# Side-chain replacements in a minibinder against a bacterial cupin domain

A phenylalanine on a β-strand lay at the heart of the largely hydrophobic site on the target, a bacterial cupin type-2 domain-containing protein. The binder was a 66-residue miniprotein. All structures and binding outcomes below were computed, not measured.

Target sequence: MNEVPVGKITGRETRDLINGKSVGSRSISLRITDVLPGALCSPGHVHTECEEVIFILSGQGEIKIGEETFPMKVGDAIHLPTGVPHLIRNTGKETMRMACSFSSNDISRDLKSEEGMNF

Starting binder, the first lead: QNVDLKGKKLTFERAYVDVDEYGNTWLYIYVRDENGDYYVIIVVLKFSKDGEDVTILSENTYKLEQ

Predicted starting complex, target first:
Amino acid sequence: MNEVPVGKITGRETRDLINGKSVGSRSISLRITDVLPGALCSPGHVHTECEEVIFILSGQGEIKIGEETFPMKVGDAIHLPTGVPHLIRNTGKETMRMACSFSSNDISRDLKSEEGMNF
Amino acid sequence: QNVDLKGKKLTFERAYVDVDEYGNTWLYIYVRDENGDYYVIIVVLKFSKDGEDVTILSENTYKLEQ
């Protein structure tokens, strides 16, 4: 009864904890994203009206931000400003768990796919 | 000093994560609104032993002096 619904997106599972649909009034959202071993979070994304911070809670991976690639390690907090394309992959053998916070309570309106982005 | 950020347009400035002695996850999100006021949002999460369930133990927002 108290469980958050699990969403499924290719290669990952999501749990929306804070958003306009669930809590109604906050100016931020919070999503737990579990990226399966070896998965690519395709396609890349860009935020058109909001920012994102990604906290790495477990596992490991890589994030391409614009044209550069950076490691994702437990304890990292990665800031993604508006307008910067990004793409994430799990480079490990275990699930990579991320907490993703957005400066909008409705990330579906502010998220745009970035076609053709690869590592 | 717990405040409500409803309706504010926010810019993220700083963030970090910590784990307490009980294994709970603490997310710290520092934001600035369109008027330049500064805040920290602190979210405490509890994951079940198998990791399949997550609960928000608390969410608190404090205005900071800047």
């Amino acid at each position: 009864m108290n469980e958050v619904p699990v969403g499924k997106i290719t290669g990952r599972e999501t749990r929306d904890l804070i958003n306009g649909k669930s809590v109604g009034s906050r100016s931020i959202s919070l999503r737990i994203t579990d990226v399966l071993p070896g998965a690519l979070c395709s396609p890349g994304h860009v935020h058109t009206e909001c920012e994102e911070v990604i906290f790495i809670l477990s596992g490991q991976g890589e994030i391409k931000i614009g044209e550069e690639t950076f490691p994702m390690k437990v304890g990292d907090a990665i800031h993604l400003p508006t307008g910067v394309p990004h793409l994430i992959r799990n480079t490990g053998k275990e699930t990579m768990r991320m907490a993703c916070s957005f400066s909008s309570n409705d990330i579906s309106r502010d998220l745009k796919s970035e076609e053709g982005m690869n590592f | 000093q717990n405040v409500d950020l409803k309706g504010k347009k926010l810019t993220f400035e700083r963030a970090y994560v910590d784990v307490d002695e009980y294994g709970n996850t603490w997310l710290y999100i520092y934001v600035r609104d369109e008027n330049g006021d500064y805040y920290v949002i602190i979210v405490v999460l509890k994951f079940s032993k198998d990791g399949e369930d997550v609960t928000i133990l608390s969410e608190n927002t404090y205005k900071l002096e800047q």

## Tryptophan in place of Phe12, alanine in place of Glu59

Binder Phe12 lay against target Ile28, Glu51–Val53 and Ser101–Ser103, while binder Glu59 formed a salt bridge with target Arg26. Predicted affinity fell sharply relative to the current lead. The tryptophan lost target Ile28, Glu52 and the backbone hydrogen bond to Glu51, and alanine could not form the bridge. Either replacement could have been responsible.

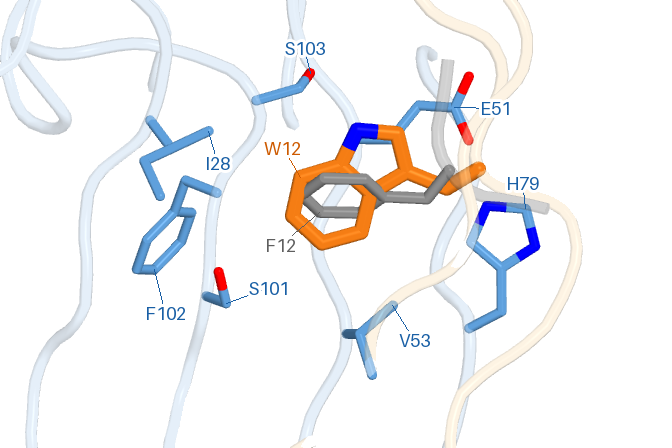
Tryptophan in place of Phe12 (old side chain gray, new orange), with target residues including Glu51, Val53 and Phe102 in blue. In every panel, a dashed line is a polar contact in that particular model; only those that persist from model to model count as bonds in the text.

## Glutamine in place of Leu10, methionine in place of Leu27

Binder Leu10 touched target Ser27, and binder Leu27 contacted target Leu30, Phe55 and Ala99. Modelled binding was far worse than that of the current lead. No reliable complex emerged, leaving the cause unresolved.

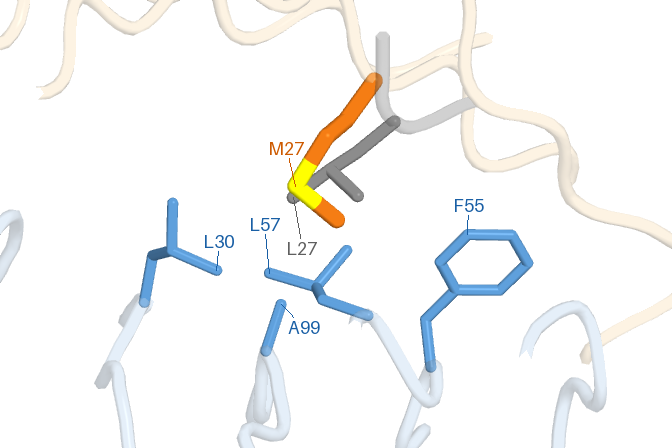
Methionine in place of Leu27, with target Leu30, Phe55 and Ala99.

## Arginine in place of Ala15, glutamine in place of Glu59

Binder Ala15 rested on target Val53 and Phe55, and binder Glu59 paired with target Arg26. Computed binding strength seemed much lower than for the current lead. The binder could not be placed with confidence. A bulky charge against hydrophobic residues and a neutralized salt bridge were both plausible causes.

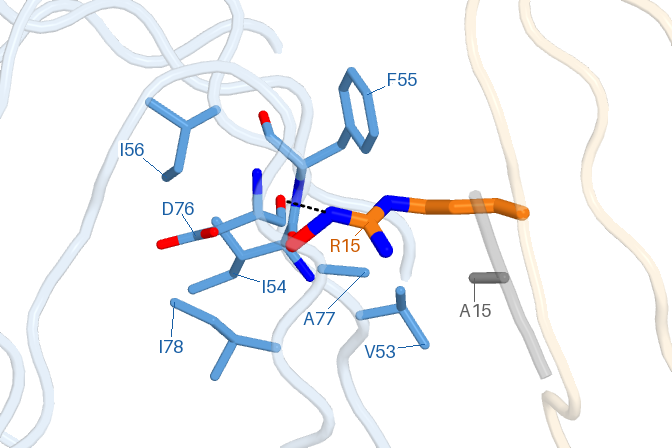
Arginine in place of Ala15, with target Val53, Phe55 and Ala77.

## Tyrosine in place of Ala15

This design changed only the binder's methyl group facing target Val53 and Phe55. In terms of predicted binding, it was a large step backward from the current lead. Its placement was uncertain, suggesting too little room for a rigid ring.

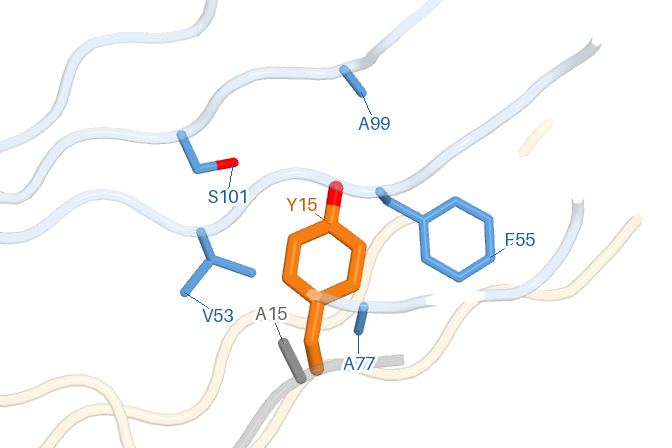
Tyrosine in place of Ala15, with target Val53 and Phe55.

## Threonine in place of Asp53, glutamine in place of Glu59

Binder Asp53, in a loop, had no lasting target contact, whereas binder Glu59 bridged to target Arg26. Together the replacements greatly lowered predicted affinity. No dependable binding mode remained, possibly reflecting the missing bridge or an altered loop.

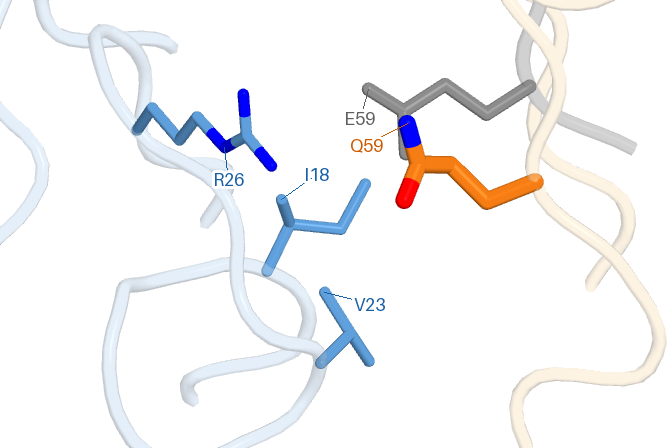
Glutamine in place of Glu59, with target Ile18, Val23 and Arg26.

## Isoleucine in place of Phe12, tryptophan in place of Glu52

Binder Phe12 spanned the target strands bearing Val53 and Phe102, and binder Glu52 formed a salt bridge and backbone hydrogen bond with target Arg15. Computed affinity appeared far below the current lead's. The isoleucine reached target His79 but lost Ile28, Ser101 and Phe102. The tryptophan only grazed target Arg15, and the bridge to target Arg26 also vanished. Reduced packing and lost charge pairing may both have contributed.

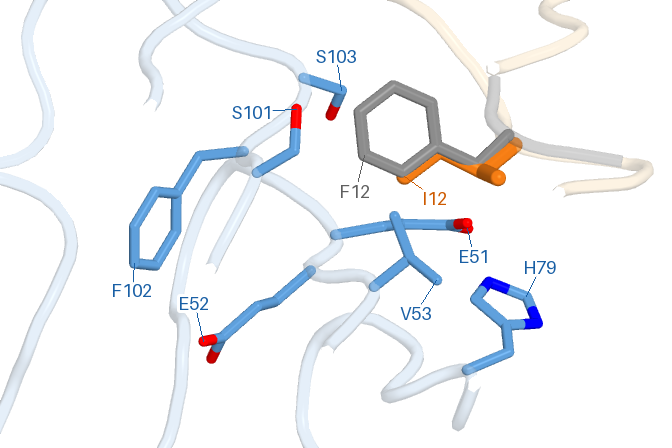
Isoleucine in place of Phe12, with target Glu51, Val53 and His79.

## Tyrosine in place of Phe47

Binder Phe47 sat against target Ile32, Leu57 and Arg97. For this design, predicted affinity dropped steeply. No convincing complex formed, perhaps because the added hydroxyl was crowded or lacked a hydrogen-bond partner.

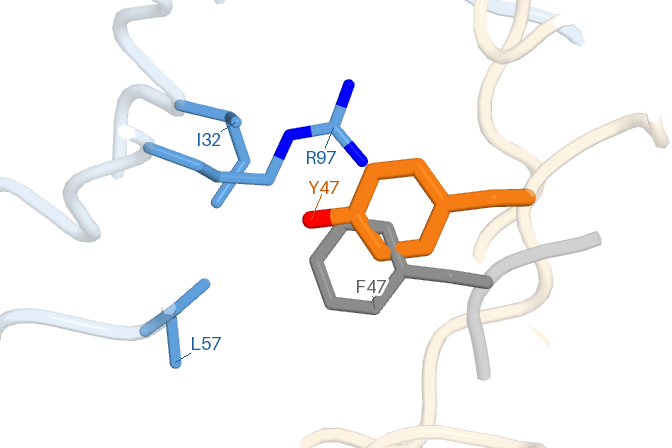
Tyrosine in place of Phe47, with target Ile32, Leu57 and Arg97.

## Arginine in place of Phe12

The binder's ring covered target Val53 and Phe102, beside Glu51 and Glu52. Modelled binding after the replacement was much worse than the current lead's. No reliable arrangement was found, so nearby acidic residues apparently could not compensate for lost aromatic packing.

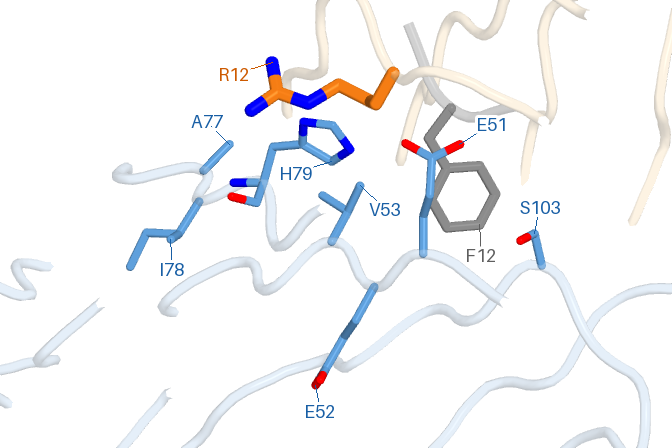
Arginine in place of Phe12, with target Glu51, Glu52 and Val53.

## Aspartate in place of Glu59

Binder Glu59 extended to target Arg26, and aspartate offered the same charge on a shorter side chain. Predicted binding strength seemed far lower than for the current lead. The binder's position became uncertain, suggesting that reach mattered and charge alone was insufficient.

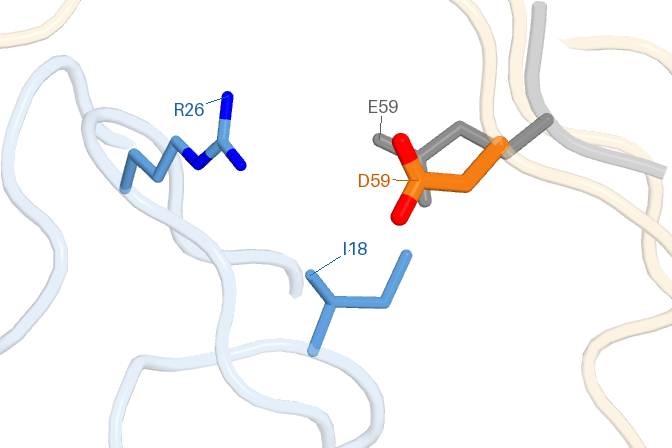
Aspartate in place of Glu59, with target Ile18 and Arg26.

## Leucine in place of Tyr16, tryptophan in place of Tyr28

Both binder tyrosines brushed target Phe55, and Tyr16 also brushed target Ala77. For modelled binding, this design was a step backward. The new residues remained marginal, while binder Leu10, Phe12 and Ala15 lost target Ser27, Ile28 and Val53, respectively. The effect was probably indirect, through a shift in the binder's sheet.

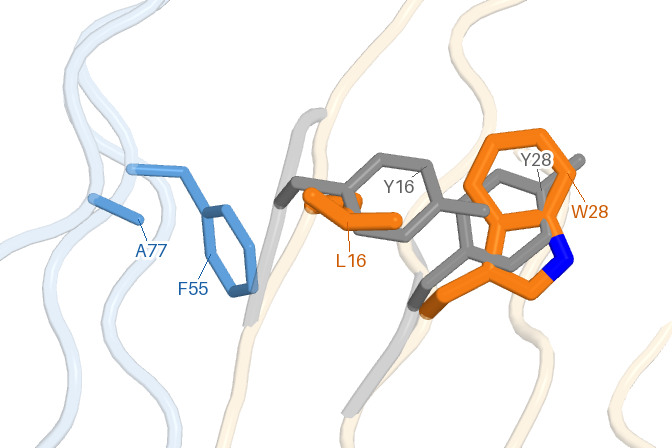
Leucine in place of Tyr16 and tryptophan in place of Tyr28, with target Phe55 and Ala77.

## Lysine in place of Glu52

Binder Glu52 was paired with target Arg15. Reversing its charge lowered predicted affinity substantially. The backbone hydrogen bond survived, but the salt bridges to target Arg15 and Arg26 were both lost. A positive side chain presumably suited this arginine-bearing edge poorly.

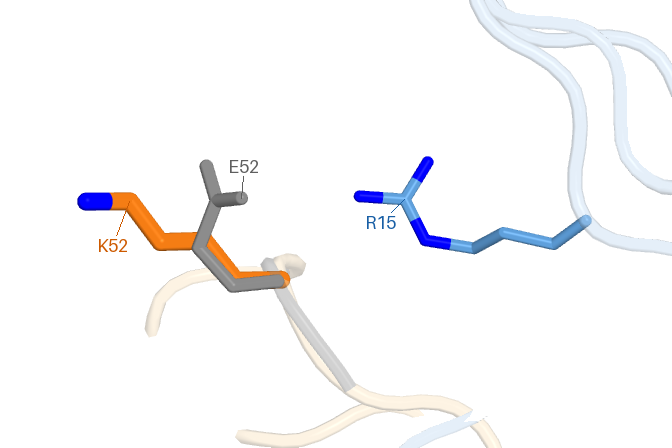
Lysine in place of Glu52, with target Arg15.

## Valine in place of Ile56, tyrosine in place of Glu59

Binder Ile56 contacted target Leu17 and Ile18, and binder Glu59 bridged to target Arg26. Computed affinity appeared higher than the current lead's, and both replacements were carried forward. The valine kept target Leu17, while binder Val43 picked up target Ile18. The tyrosine lay across target Ile18, Val23 and Ile28 and hydrogen-bonded to Ser25. This packing plausibly outweighed the lost bridge, although neither replacement was tested alone.

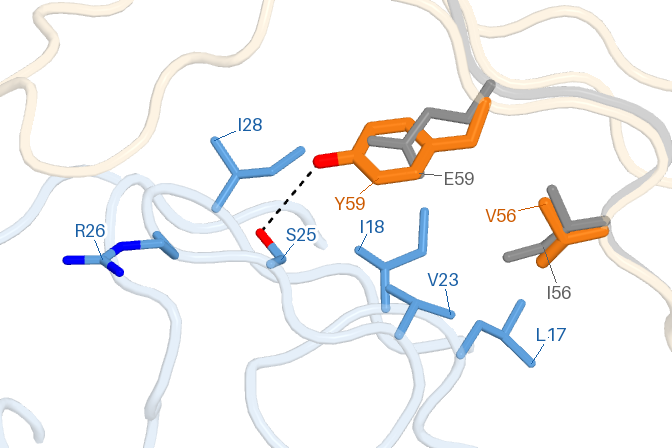
Tyrosine in place of Glu59 and valine in place of Ile56, with target Leu17, Ile18, Val23, Ser25 and Ile28.

## Tyrosine in place of Val17

Binder Val17 touched target Phe55 and Gly75. Predicted affinity rose relative to the current lead, and this design became the new lead. The tyrosine retained those contacts, added target Ile56 and Leu57, and hydrogen-bonded to the target backbone at Ile56 and Gly75. The ring probably filled unused space while its hydroxyl found polar partners.

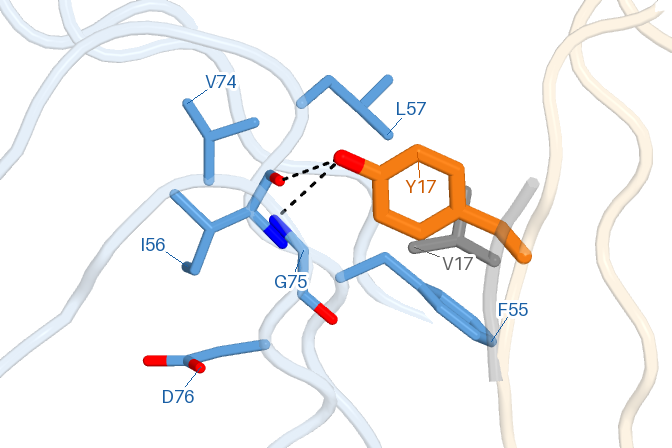
Tyrosine in place of Val17, with target Phe55, Ile56, Leu57 and Gly75.

## Tryptophan in place of Leu45, aspartate in place of Glu52

Binder Leu45 touched target Leu30, and binder Glu52 bridged to target Arg15 close to Glu13. Modelled binding was far worse than that of the current lead. The tryptophan added target Leu17, Ile32 and Ala99, but the aspartate lost the bridge, and binder Tyr17 lost its hold on target Gly75. Bulk may have displaced the sheet, or the shorter acid may have fallen short.

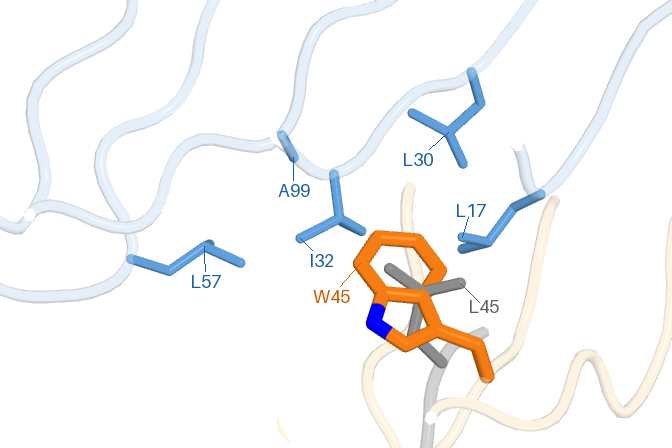
Tryptophan in place of Leu45, with target Leu17, Leu30, Ile32 and Ala99.

## Arginine in place of Tyr17, methionine in place of Leu27

Binder Tyr17 engaged target Phe55–Leu57 and Gly75, and binder Leu27 contacted target Leu30 and Phe55. Computed binding strength seemed much lower than for the current lead. The methionine preserved the leucine's contacts, whereas the arginine kept only target Phe55. Losing the tyrosine's packing and hydrogen bonds was the likelier cause, though it was not isolated.

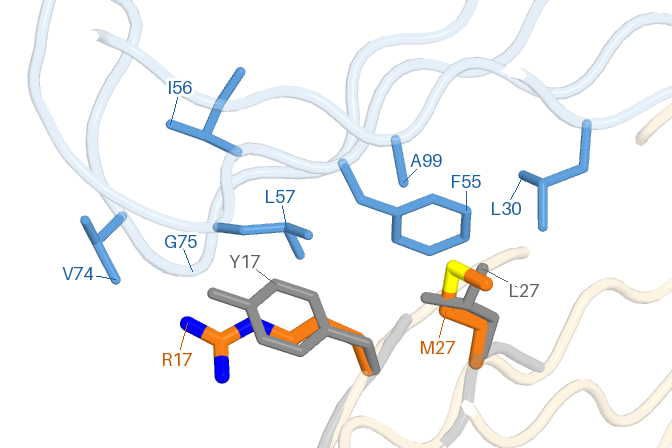
Arginine in place of Tyr17 and methionine in place of Leu27, with target Leu30, Phe55, Leu57 and Gly75.

## Methionine in place of Ala15

Binder Ala15 still rested on target Val53 and Phe55. In terms of predicted binding, the replacement was a step back from the current lead. The methionine kept both contacts and added target Ala77 and His79. The contacts did not explain the decline, although crowding would fit the other replacements here.

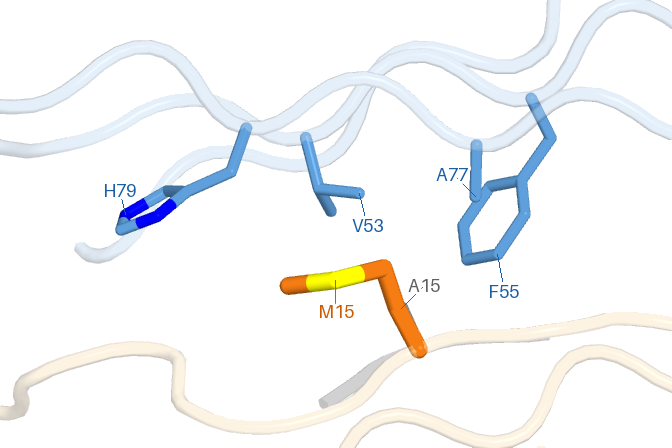
Methionine in place of Ala15, with target Val53, Phe55, Ala77 and His79.

## The final design and what the target favored

The best design carried tyrosine in place of Val17, valine in place of Ile56 and tyrosine in place of Glu59. It was predicted to bind far better than the starting binder, with a confidently modelled interface.

Final sequence: QNVDLKGKKLTFERAYYDVDEYGNTWLYIYVRDENGDYYVIIVVLKFSKDGEDVTVLSYNTYKLEQ

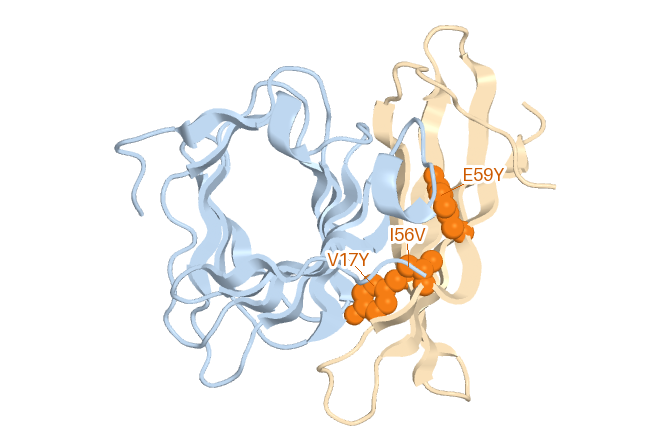
The final complex, with the target pale blue, the binder pale orange and side chains differing from the start as orange spheres.

The predictions favored a closely fitted hydrophobic sheet with polar contacts at its edges. Binder position 12 suited phenylalanine against target Val53 and Phe102, and position 47 suited phenylalanine against target Ile32, Leu57 and Arg97. Position 15 was best kept as alanine, with aliphatic binder residues at 27, 29 and 45 covering target Phe55 and Leu30.

Tyrosine was favored where it could both pack and hydrogen-bond: at binder position 17, beside target Phe55 and Gly75, and, together with binder Val56, at position 59, beside target Ile18 and Ser25. Binder position 52 suited glutamate, which could reach target Arg15.

The predictions argued against enlarging binder Ala15, adding a hydroxyl to Phe47, putting arginine on the hydrophobic face, and shortening or reversing the acid at position 52. Extra contacts alone did not ensure better predicted binding.